Reworking a nanobody against a DinB-like protein from Bacteroidota

The surface this nanobody covered in the models was a patch of helices and neighbouring loops on a DinB-like domain-containing protein from Bacteroidota, with exposed hydrophobic side chains lying among acidic ones. All structures and binding effects described here were computed, and none was measured.

Target sequence: MEKTDSLFISITDRSKVFNLLLKLSPDATPVFGSMTPQHMIEHLIQTIRYSNGTDTISLLYESTKAGQIKTGVIYTDNELPKGFKSPLLPKDGLATLQYVDLQTAINQLRIELEQFDQYFKDNPDAKPVNPLTGELAFEEWLVFHGKHFTHHFKQFGLL

Starting nanobody: QVQLQESGGGLVQAGGSLRLSCAASGYTFGILKVGWYRQAPGKEREFVAAIFSRGSTHYADSVKGRFTISRDNAKNTVYLQMNSLKPEDTAVYYCAARLYEDLREKYWGQGTQVTVSS

The two are predicted to dock like this:
Amino acid sequence: MEKTDSLFISITDRSKVFNLLLKLSPDATPVFGSMTPQHMIEHLIQTIRYSNGTDTISLLYESTKAGQIKTGVIYTDNELPKGFKSPLLPKDGLATLQYVDLQTAINQLRIELEQFDQYFKDNPDAKPVNPLTGELAFEEWLVFHGKHFTHHFKQFGLL
Amino acid sequence: QVQLQESGGGLVQAGGSLRLSCAASGYTFGILKVGWYRQAPGKEREFVAAIFSRGSTHYADSVKGRFTISRDNAKNTVYLQMNSLKPEDTAVYYCAARLYEDLREKYWGQGTQVTVSS
């Protein structure tokens, strides 16, 4: 049985990310989960903010568990599971939206990604904490965000 | 295209050492990460160690303290120094490269056998 290679987008290919997002209708229904398109974009914004010097957060798990998650997410080709849901998301309902509409949220995501680039340019040895894995260096964050964006882009049929 | 070739495998007694090499050729500029993986008979391939283009490293728990990954940029070669080898380290060892553009292990070597006798 041939194992299908995972396809991950890279957030370093900024034009590809935003070209794919041109296809996202505000009314799109997710293939899995219950997020609206804007909830998904704002969720990505928050995760980028943990890695771009804007927000800090403590590790949620014991170091052994976090290390196992880090190896599985960063150092294998495994996709995030379709049912994966961050423990930081509400168990019931959806998070409160922060932006007036989807396009405004997408514009903000671009700003946050530019801040991510600038943050690691200014702080090349920084290791901001990811709440699931613990500290990640720049290239480890690239892998994490690539898998995370791929997961949510598949959620809305963009990939 | 990137081509990877492993070398340095062989038979060694428990407690011994080997150094594996992974020579890269072709489009090496785009490599984000080179990793070592291993597969024992009847088992799934598992992660061993990796080095990113900026030099950061990561190790599986089972090899920490015993294995060291390093890189010689002039030779486009990544090394895995394996010390204090155990019979459980017996496997075919593969190197793989991940590119910035795709973030998946796209290029794989053919593998080199490491056998650790008790």

Residues are numbered sequentially along each chain, without an antibody numbering scheme. At the start, the nanobody's framework and CDR2 lay around target Tyr75, CDR1 and CDR2 met target Glu139, and CDR3 reached target Asp77 and the loop from Ser6 to Ser10. Every mutation was in the nanobody, and each variant was built on and compared with the parent, meaning the best design up to that point.

1. p.Arg98Asn/p.Tyr100Asn lowered predicted affinity. In CDR3, Arg98 had formed a salt bridge with target Asp77 and hydrogen bonds to the target backbone at Ile74 and Thr76. Tyr100 had hydrogen-bonded to target Ser10 and Glu139 and rested against Leu142. Two short amides probably could not cover the same ground, but the variant could not be placed reliably, so neither mutation could be singled out. The starting design remained the parent.

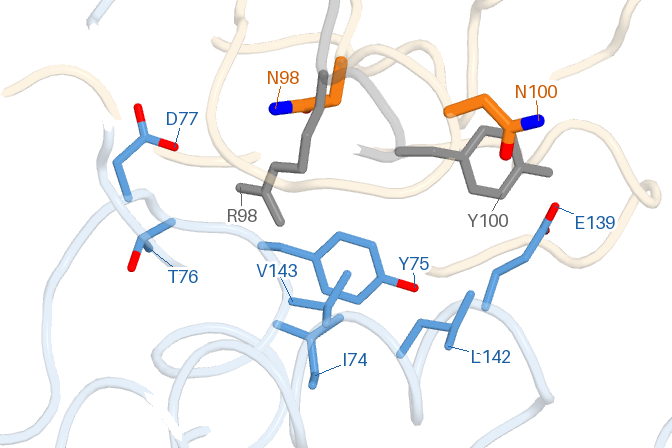
Close-up of p.Arg98Asn/p.Tyr100Asn near target Ile74 to Asp77, Glu139 and Leu142, with old side chains in gray, new ones in orange and target residues in blue. Throughout, dashed lines are the polar contacts of just the one model drawn; the description keeps to bonds found in a majority of the models.

2. p.Lys33Ala/p.Arg98Pro was predicted to impair binding severely and was discarded. Lys33 in CDR1 had lain against target Tyr75, which alanine would struggle to reach. Proline at 98 removed arginine's hydrogen-bond donors and may also have strained the base of CDR3. With no trustworthy model of the complex, these remained guesses.

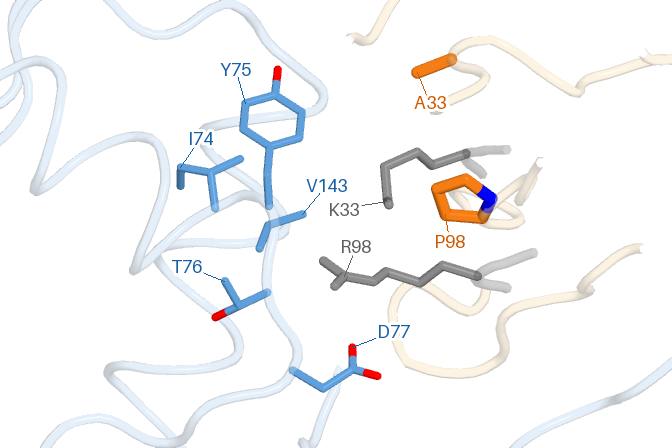
The p.Lys33Ala/p.Arg98Pro sites, with target Ile74 to Asp77 and Val143.

3. With p.Arg98Met, the modelled interface improved. The salt bridge to target Asp77 and the backbone hydrogen bonds gave way to a hydrophobic contact with target Val143. Burying a charged group is costly, and a flexible nonpolar chain may have suited this spot better. The loss of arginine alone was therefore unlikely to explain the first two results. This variant became the parent.

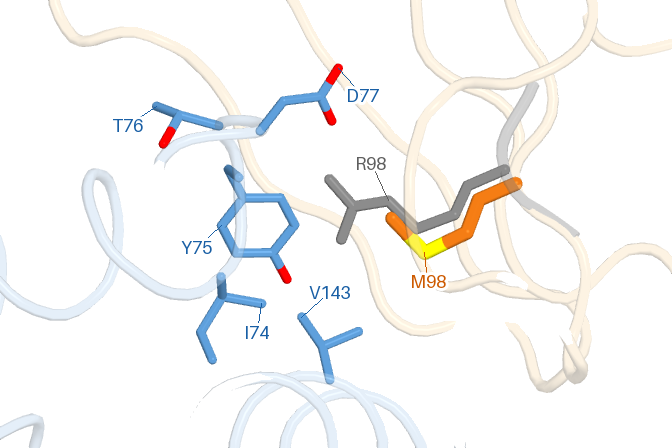
The p.Arg98Met site, with target Ile74 to Asp77 and Val143.

4. Predicted affinity was higher for p.Asp102Asn/p.Lys106Arg, and both mutations were carried forward. Both CDR3 positions only grazed the target: residue 102 went from Ser6 and Phe8 to Leu7 and Phe8, and residue 106 from Glu2 to Thr4. Nanobody Glu105 also came close to target Asp77, a pairing of like charges. Removing a negative charge near an acidic surface might have helped, but the contacts did not explain the gain.

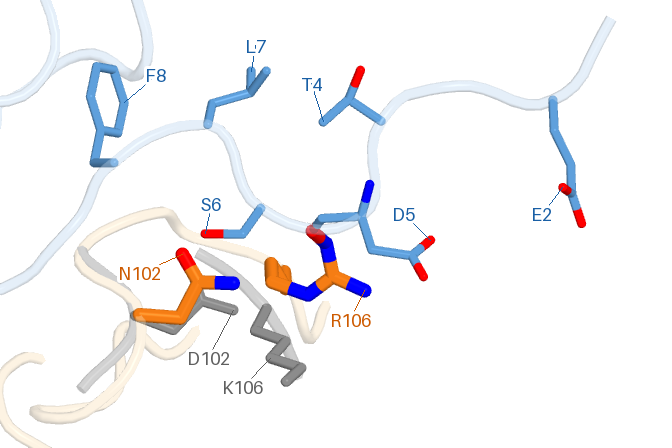
The p.Asp102Asn/p.Lys106Arg sites beside target Glu2 and Thr4 to Phe8.

5. The modelled interface deteriorated with p.Leu99Lys, so leucine stayed. Neither side chain at this CDR3 position made lasting contact with the target. Elsewhere, nanobody Ser53 gained a backbone hydrogen bond to target Glu139, while nanobody Phe52 lost touch with target Val143. The effect was presumably indirect, perhaps through the shape of the loop.

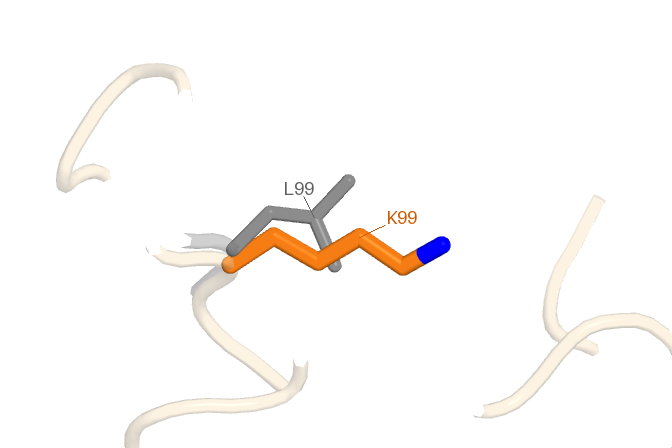
The p.Leu99Lys site, with no target residue near enough to be drawn.

6. p.Phe52Pro/p.Arg106Asp gave much lower predicted affinity and was dropped. Phe52 in CDR2 had spanned target Tyr75, Glu139, Glu140 and Val143, whereas Arg106 had only brushed target Thr4. Proline could have distorted CDR2, and aspartate added negative charge near an acidic region. The binding arrangement was too uncertain to separate these possibilities.

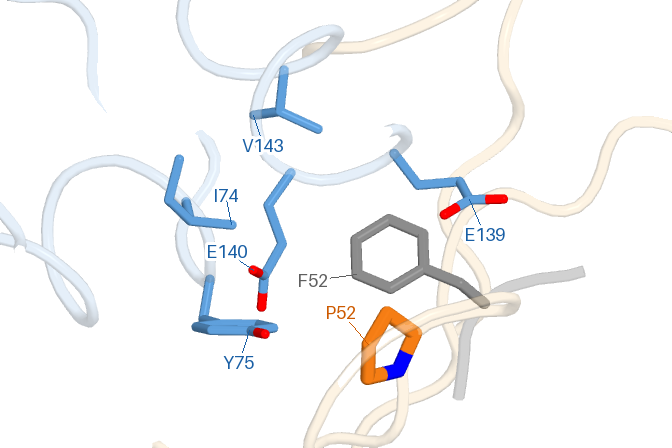
Close-up of p.Phe52Pro with target Ile74, Tyr75, Glu139, Glu140 and Val143.

7. p.Glu105Lys was predicted to impair binding greatly, leaving the parent unchanged. Glu105 in CDR3 had made a backbone hydrogen bond to target Asp77 while holding its own negative charge nearby. Reversing that charge looked favourable on paper, yet the variant had no dependable docked position. The parent's contacts offered no clear reason why.

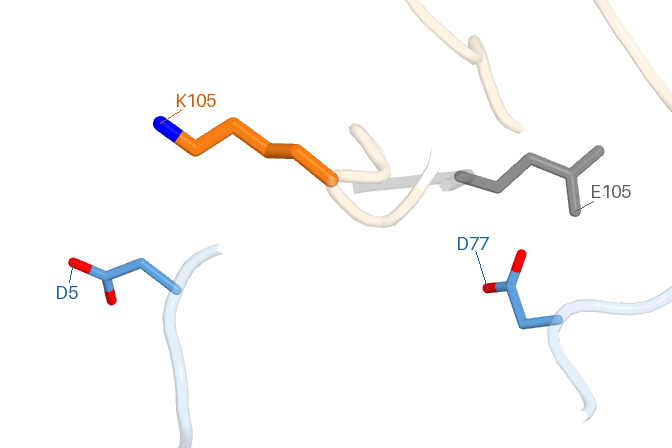
The p.Glu105Lys variant laid onto the parent's pose, near target Asp5 and Asp77.

8. With p.Arg54Lys/p.Leu103Arg, the modelled interface deteriorated sharply, and neither mutation was kept. Arg54 in CDR2 had lain along target Phe138 and Glu139, with a backbone hydrogen bond to the latter, and Leu103 in CDR3 had touched target Ser10. Lysine kept the charge at 54 but lacked the flat guanidinium group, while arginine put a charge into a nonpolar position. Either could have mattered, and no reliable complex emerged.

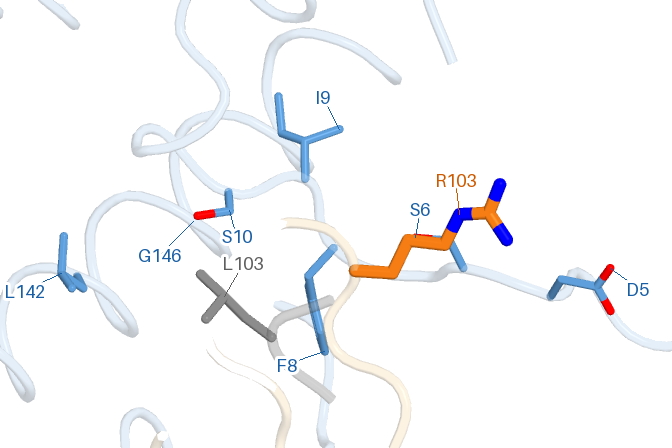
Close-up of p.Leu103Arg laid onto the parent's pose, near target Phe8 to Ser10, Leu142 and Gly146.

9. Predicted affinity was far lower for p.Leu103Ile, which was set aside. The side chain left target Ser10 for Phe8, Val143 and Gly146. At target Asp77, nanobody Arg106 gained a salt bridge, and nanobody Glu105 lost both its backbone hydrogen bond and its like-charge approach. Much of that sounded helpful, so the contacts did not account for the size of the drop. Isoleucine branches closer to the backbone than leucine and may have strained CDR3.

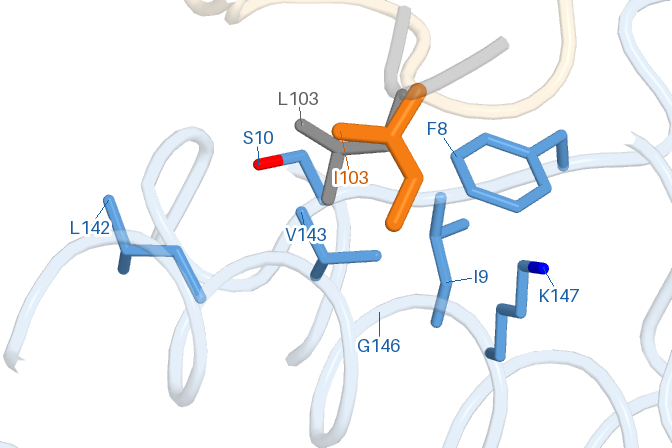
The p.Leu103Ile site among target Phe8, Ser10, Val143 and Gly146.

10. p.Lys33Ile was predicted to improve binding and became the parent. Lysine had hydrogen-bonded to the backbone of target Ile74 and leaned on Tyr75; isoleucine met target Glu139 as the nanobody settled into a different position. Nanobody Leu32 reached target Leu142, Phe52 exchanged target Val143 for Ala137, and Ser53 gained a backbone hydrogen bond to target Glu139. Nanobody Tyr100 lost its hydrogen bonds to target Ser10 and Glu139. A compact hydrophobic side chain apparently allowed a better overall fit.

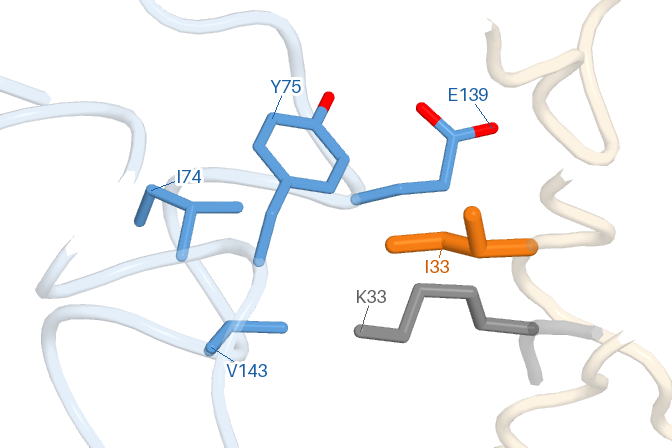
The p.Lys33Ile site, with target Ile74, Tyr75, Glu139 and Val143.

11. p.Arg104Ser/p.Glu105Lys left predicted affinity about the same and was not adopted. Serine kept the contact with target Phe8 but lost the one with Ser6, and residue 105 only skimmed target Asp77 with either charge. The lysine that had been so costly in variant 7 was tolerated here, possibly because of the repositioned parent or the accompanying serine.

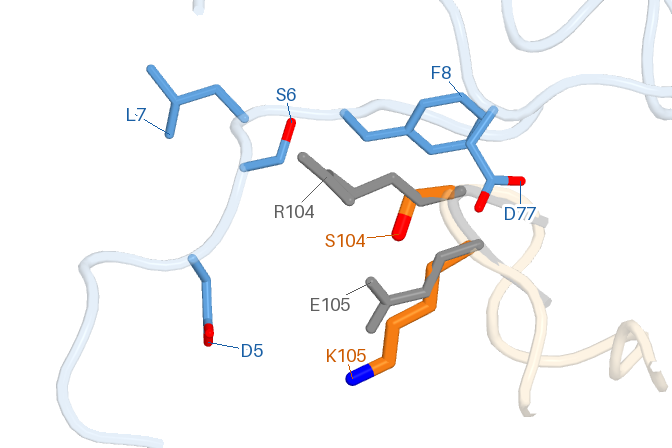
The p.Arg104Ser/p.Glu105Lys sites, with target Ser6, Phe8 and Asp77.

12. The modelled interface was about as good with p.Phe52Thr/p.Arg104Ser, so the parent stood. Threonine gave up the phenyl ring's contacts with target Tyr75 and Ala137, stayed against Glu139 and Glu140, and hydrogen-bonded to Glu139. Ser104 touched target Ser6 and Phe8, as arginine had. Nanobody Ile33 now reached target Tyr75, Phe47 reached target Thr71, and Arg54 bonded to the backbone of target Pro124. Against this, nanobody Leu32 lost target Leu142, and Arg106 lost a backbone hydrogen bond to target Asp77. The gains and losses seemed to cancel.

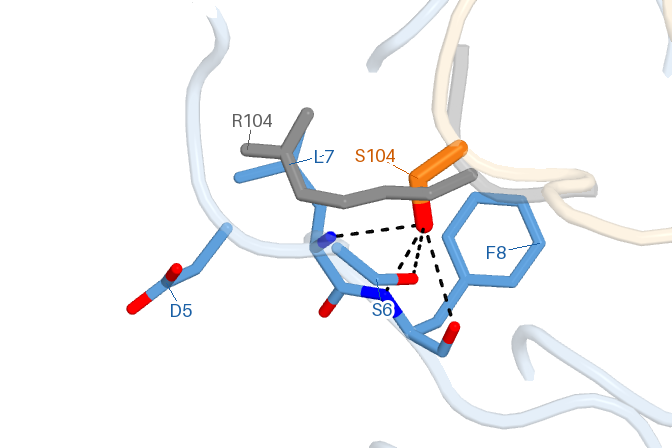
Close-up of p.Arg104Ser beside target Asp5 to Phe8.

13. p.Phe29Ser/p.Phe52Thr raised predicted affinity, and both mutations entered the parent. Thr52 again hydrogen-bonded to target Glu139, with the same surrounding gains and losses as in variant 12. Position 29 in CDR1 had no persistent target contact as either residue. The better result could have come from keeping Arg104 or from an indirect effect of Ser29, so the threonine could not take the credit alone.

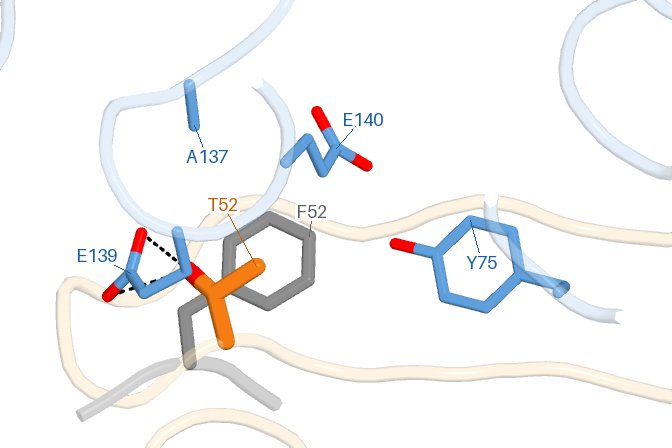
Close-up of p.Phe52Thr with target Tyr75, Ala137, Glu139 and Glu140.

14. p.Leu32Arg/p.Tyr100Trp was predicted to impair binding and was rejected. Arg32 in CDR1 lay against target Glu139 as leucine had, without forming a salt bridge. Tyr100 had contacted target Thr12 and Leu142, but tryptophan found no stable partner. The nanobody moved, bringing Glu105 into a salt bridge with target Lys3 and Trp108 against target Glu2. It lost hydrogen bonds from Thr52 to target Glu139 and from Arg54 to the backbone of target Phe120, along with Leu103's contact with target Phe8. The new peripheral contacts probably did not repay those losses.

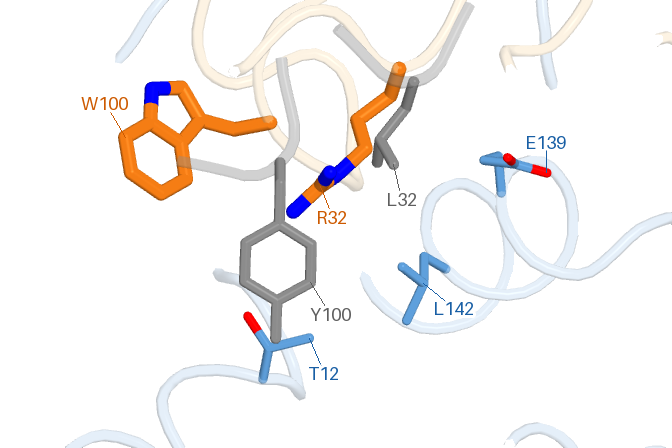
The p.Leu32Arg/p.Tyr100Trp sites, with target Thr12, Glu139 and Leu142.

15. With p.Leu32Val, predicted affinity was essentially unchanged, and leucine was retained. Valine made the same contact with target Glu139, suggesting that a smaller aliphatic side chain was enough here.

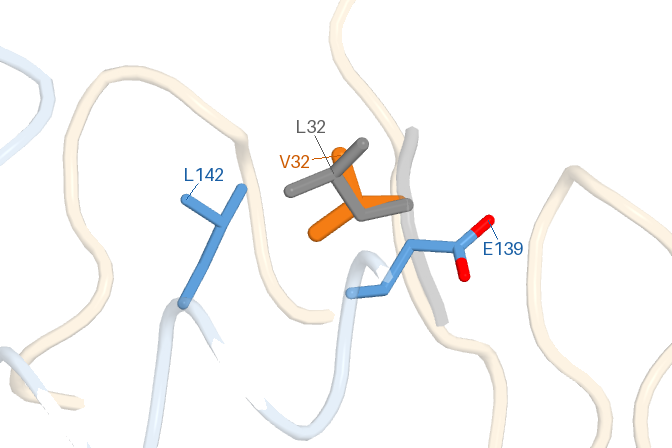
The p.Leu32Val site, with target Glu139 and Leu142.

16. p.Tyr100Ser/p.Leu103Phe made little difference to the modelled interface's quality and was not carried forward. Serine lost tyrosine's contacts with target Thr12 and Leu142. Phenylalanine kept target Phe8, left Leu142, and reached Thr76, Asp77, Val143 and Lys147. As the nanobody repositioned, its Glu101 hydrogen-bonded to target Ser10 and Thr12, while Arg104 left target Phe8 and Arg106 left target Ile74 and Tyr75. CDR3 seemed to have found a different but comparable fit.

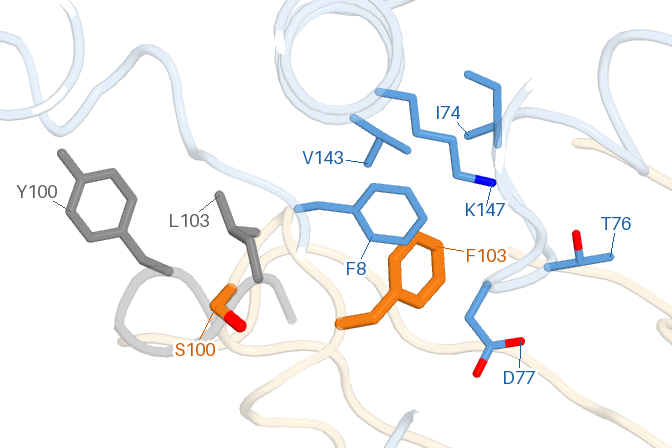
Close-up of p.Tyr100Ser/p.Leu103Phe with the parent laid onto the new pose, near target Phe8, Thr76, Asp77, Val143 and Lys147.

17. Predicted affinity fell steeply with p.Ser56Leu/p.Tyr100Trp, and the parent was kept. Leu56 in CDR2 pressed against target Lys127, Ala137 and Glu140, which serine had only grazed. Trp100 added target Phe138 to tyrosine's partners, Thr12 and Leu142. Meanwhile, nanobody Thr52 lost target Glu140, Arg54 lost its bond to the backbone of target Phe120, and His58 lost target Gly67. The extra bulk may have pushed CDR2 out of its seat, though neither mutation was tested alone.

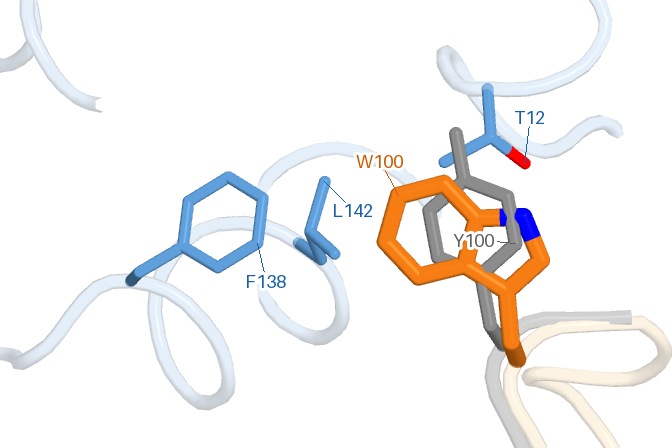
Close-up of p.Tyr100Trp with target Thr12, Phe138 and Leu142.

The best design overall was variant 13, carrying p.Phe29Ser/p.Lys33Ile/p.Phe52Thr/p.Arg98Met/p.Asp102Asn/p.Lys106Arg. Its predicted binding was far better than the starting design's, and its interface was modelled with confidence.

Final nanobody: QVQLQESGGGLVQAGGSLRLSCAASGYTSGILIVGWYRQAPGKEREFVAAITSRGSTHYADSVKGRFTISRDNAKNTVYLQMNSLKPEDTAVYYCAAMLYENLRERYWGQGTQVTVSS

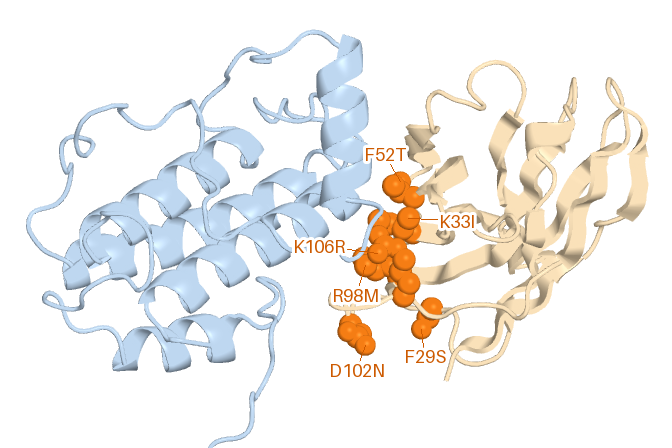
The whole final complex, with the target in pale blue, the nanobody in pale orange and the side chains that differ from the start as orange spheres.

The predictions favoured a binder built around two target residues, Tyr75 and Glu139. Target Tyr75 was surrounded by nanobody Ile33, Phe47, Ala50, His58 and Arg106, with Tyr37 bonding to its backbone. Target Glu139 took hydrogen bonds from nanobody Thr52, Ser53 and Arg54, with aliphatic side chains at 32 and 33 alongside. At the edges, nanobody Arg54 bonded to the target backbone at Phe120 and Pro124, and His58 and Asp61 bonded to target Thr71 and Gln68. In CDR3, Tyr100 and Leu103 covered target Leu142, Leu103 and Arg104 met target Phe8, and Arg106 paired with target Asp77.

The clearest preferences, each isolated by a single mutation, were isoleucine over lysine at 33, methionine over arginine at 98, and leucine over lysine at 99 and over isoleucine at 103. Positions 32 and 104 tolerated smaller residues. The models argued against variants with proline at 52 or 98, tryptophan at 100, leucine at 56 or arginine at 103, although each came paired with another mutation. Adding positive charge was no dependable route to higher predicted affinity, and neither was adding bulk at the expense of CDR2's hydrogen bonds.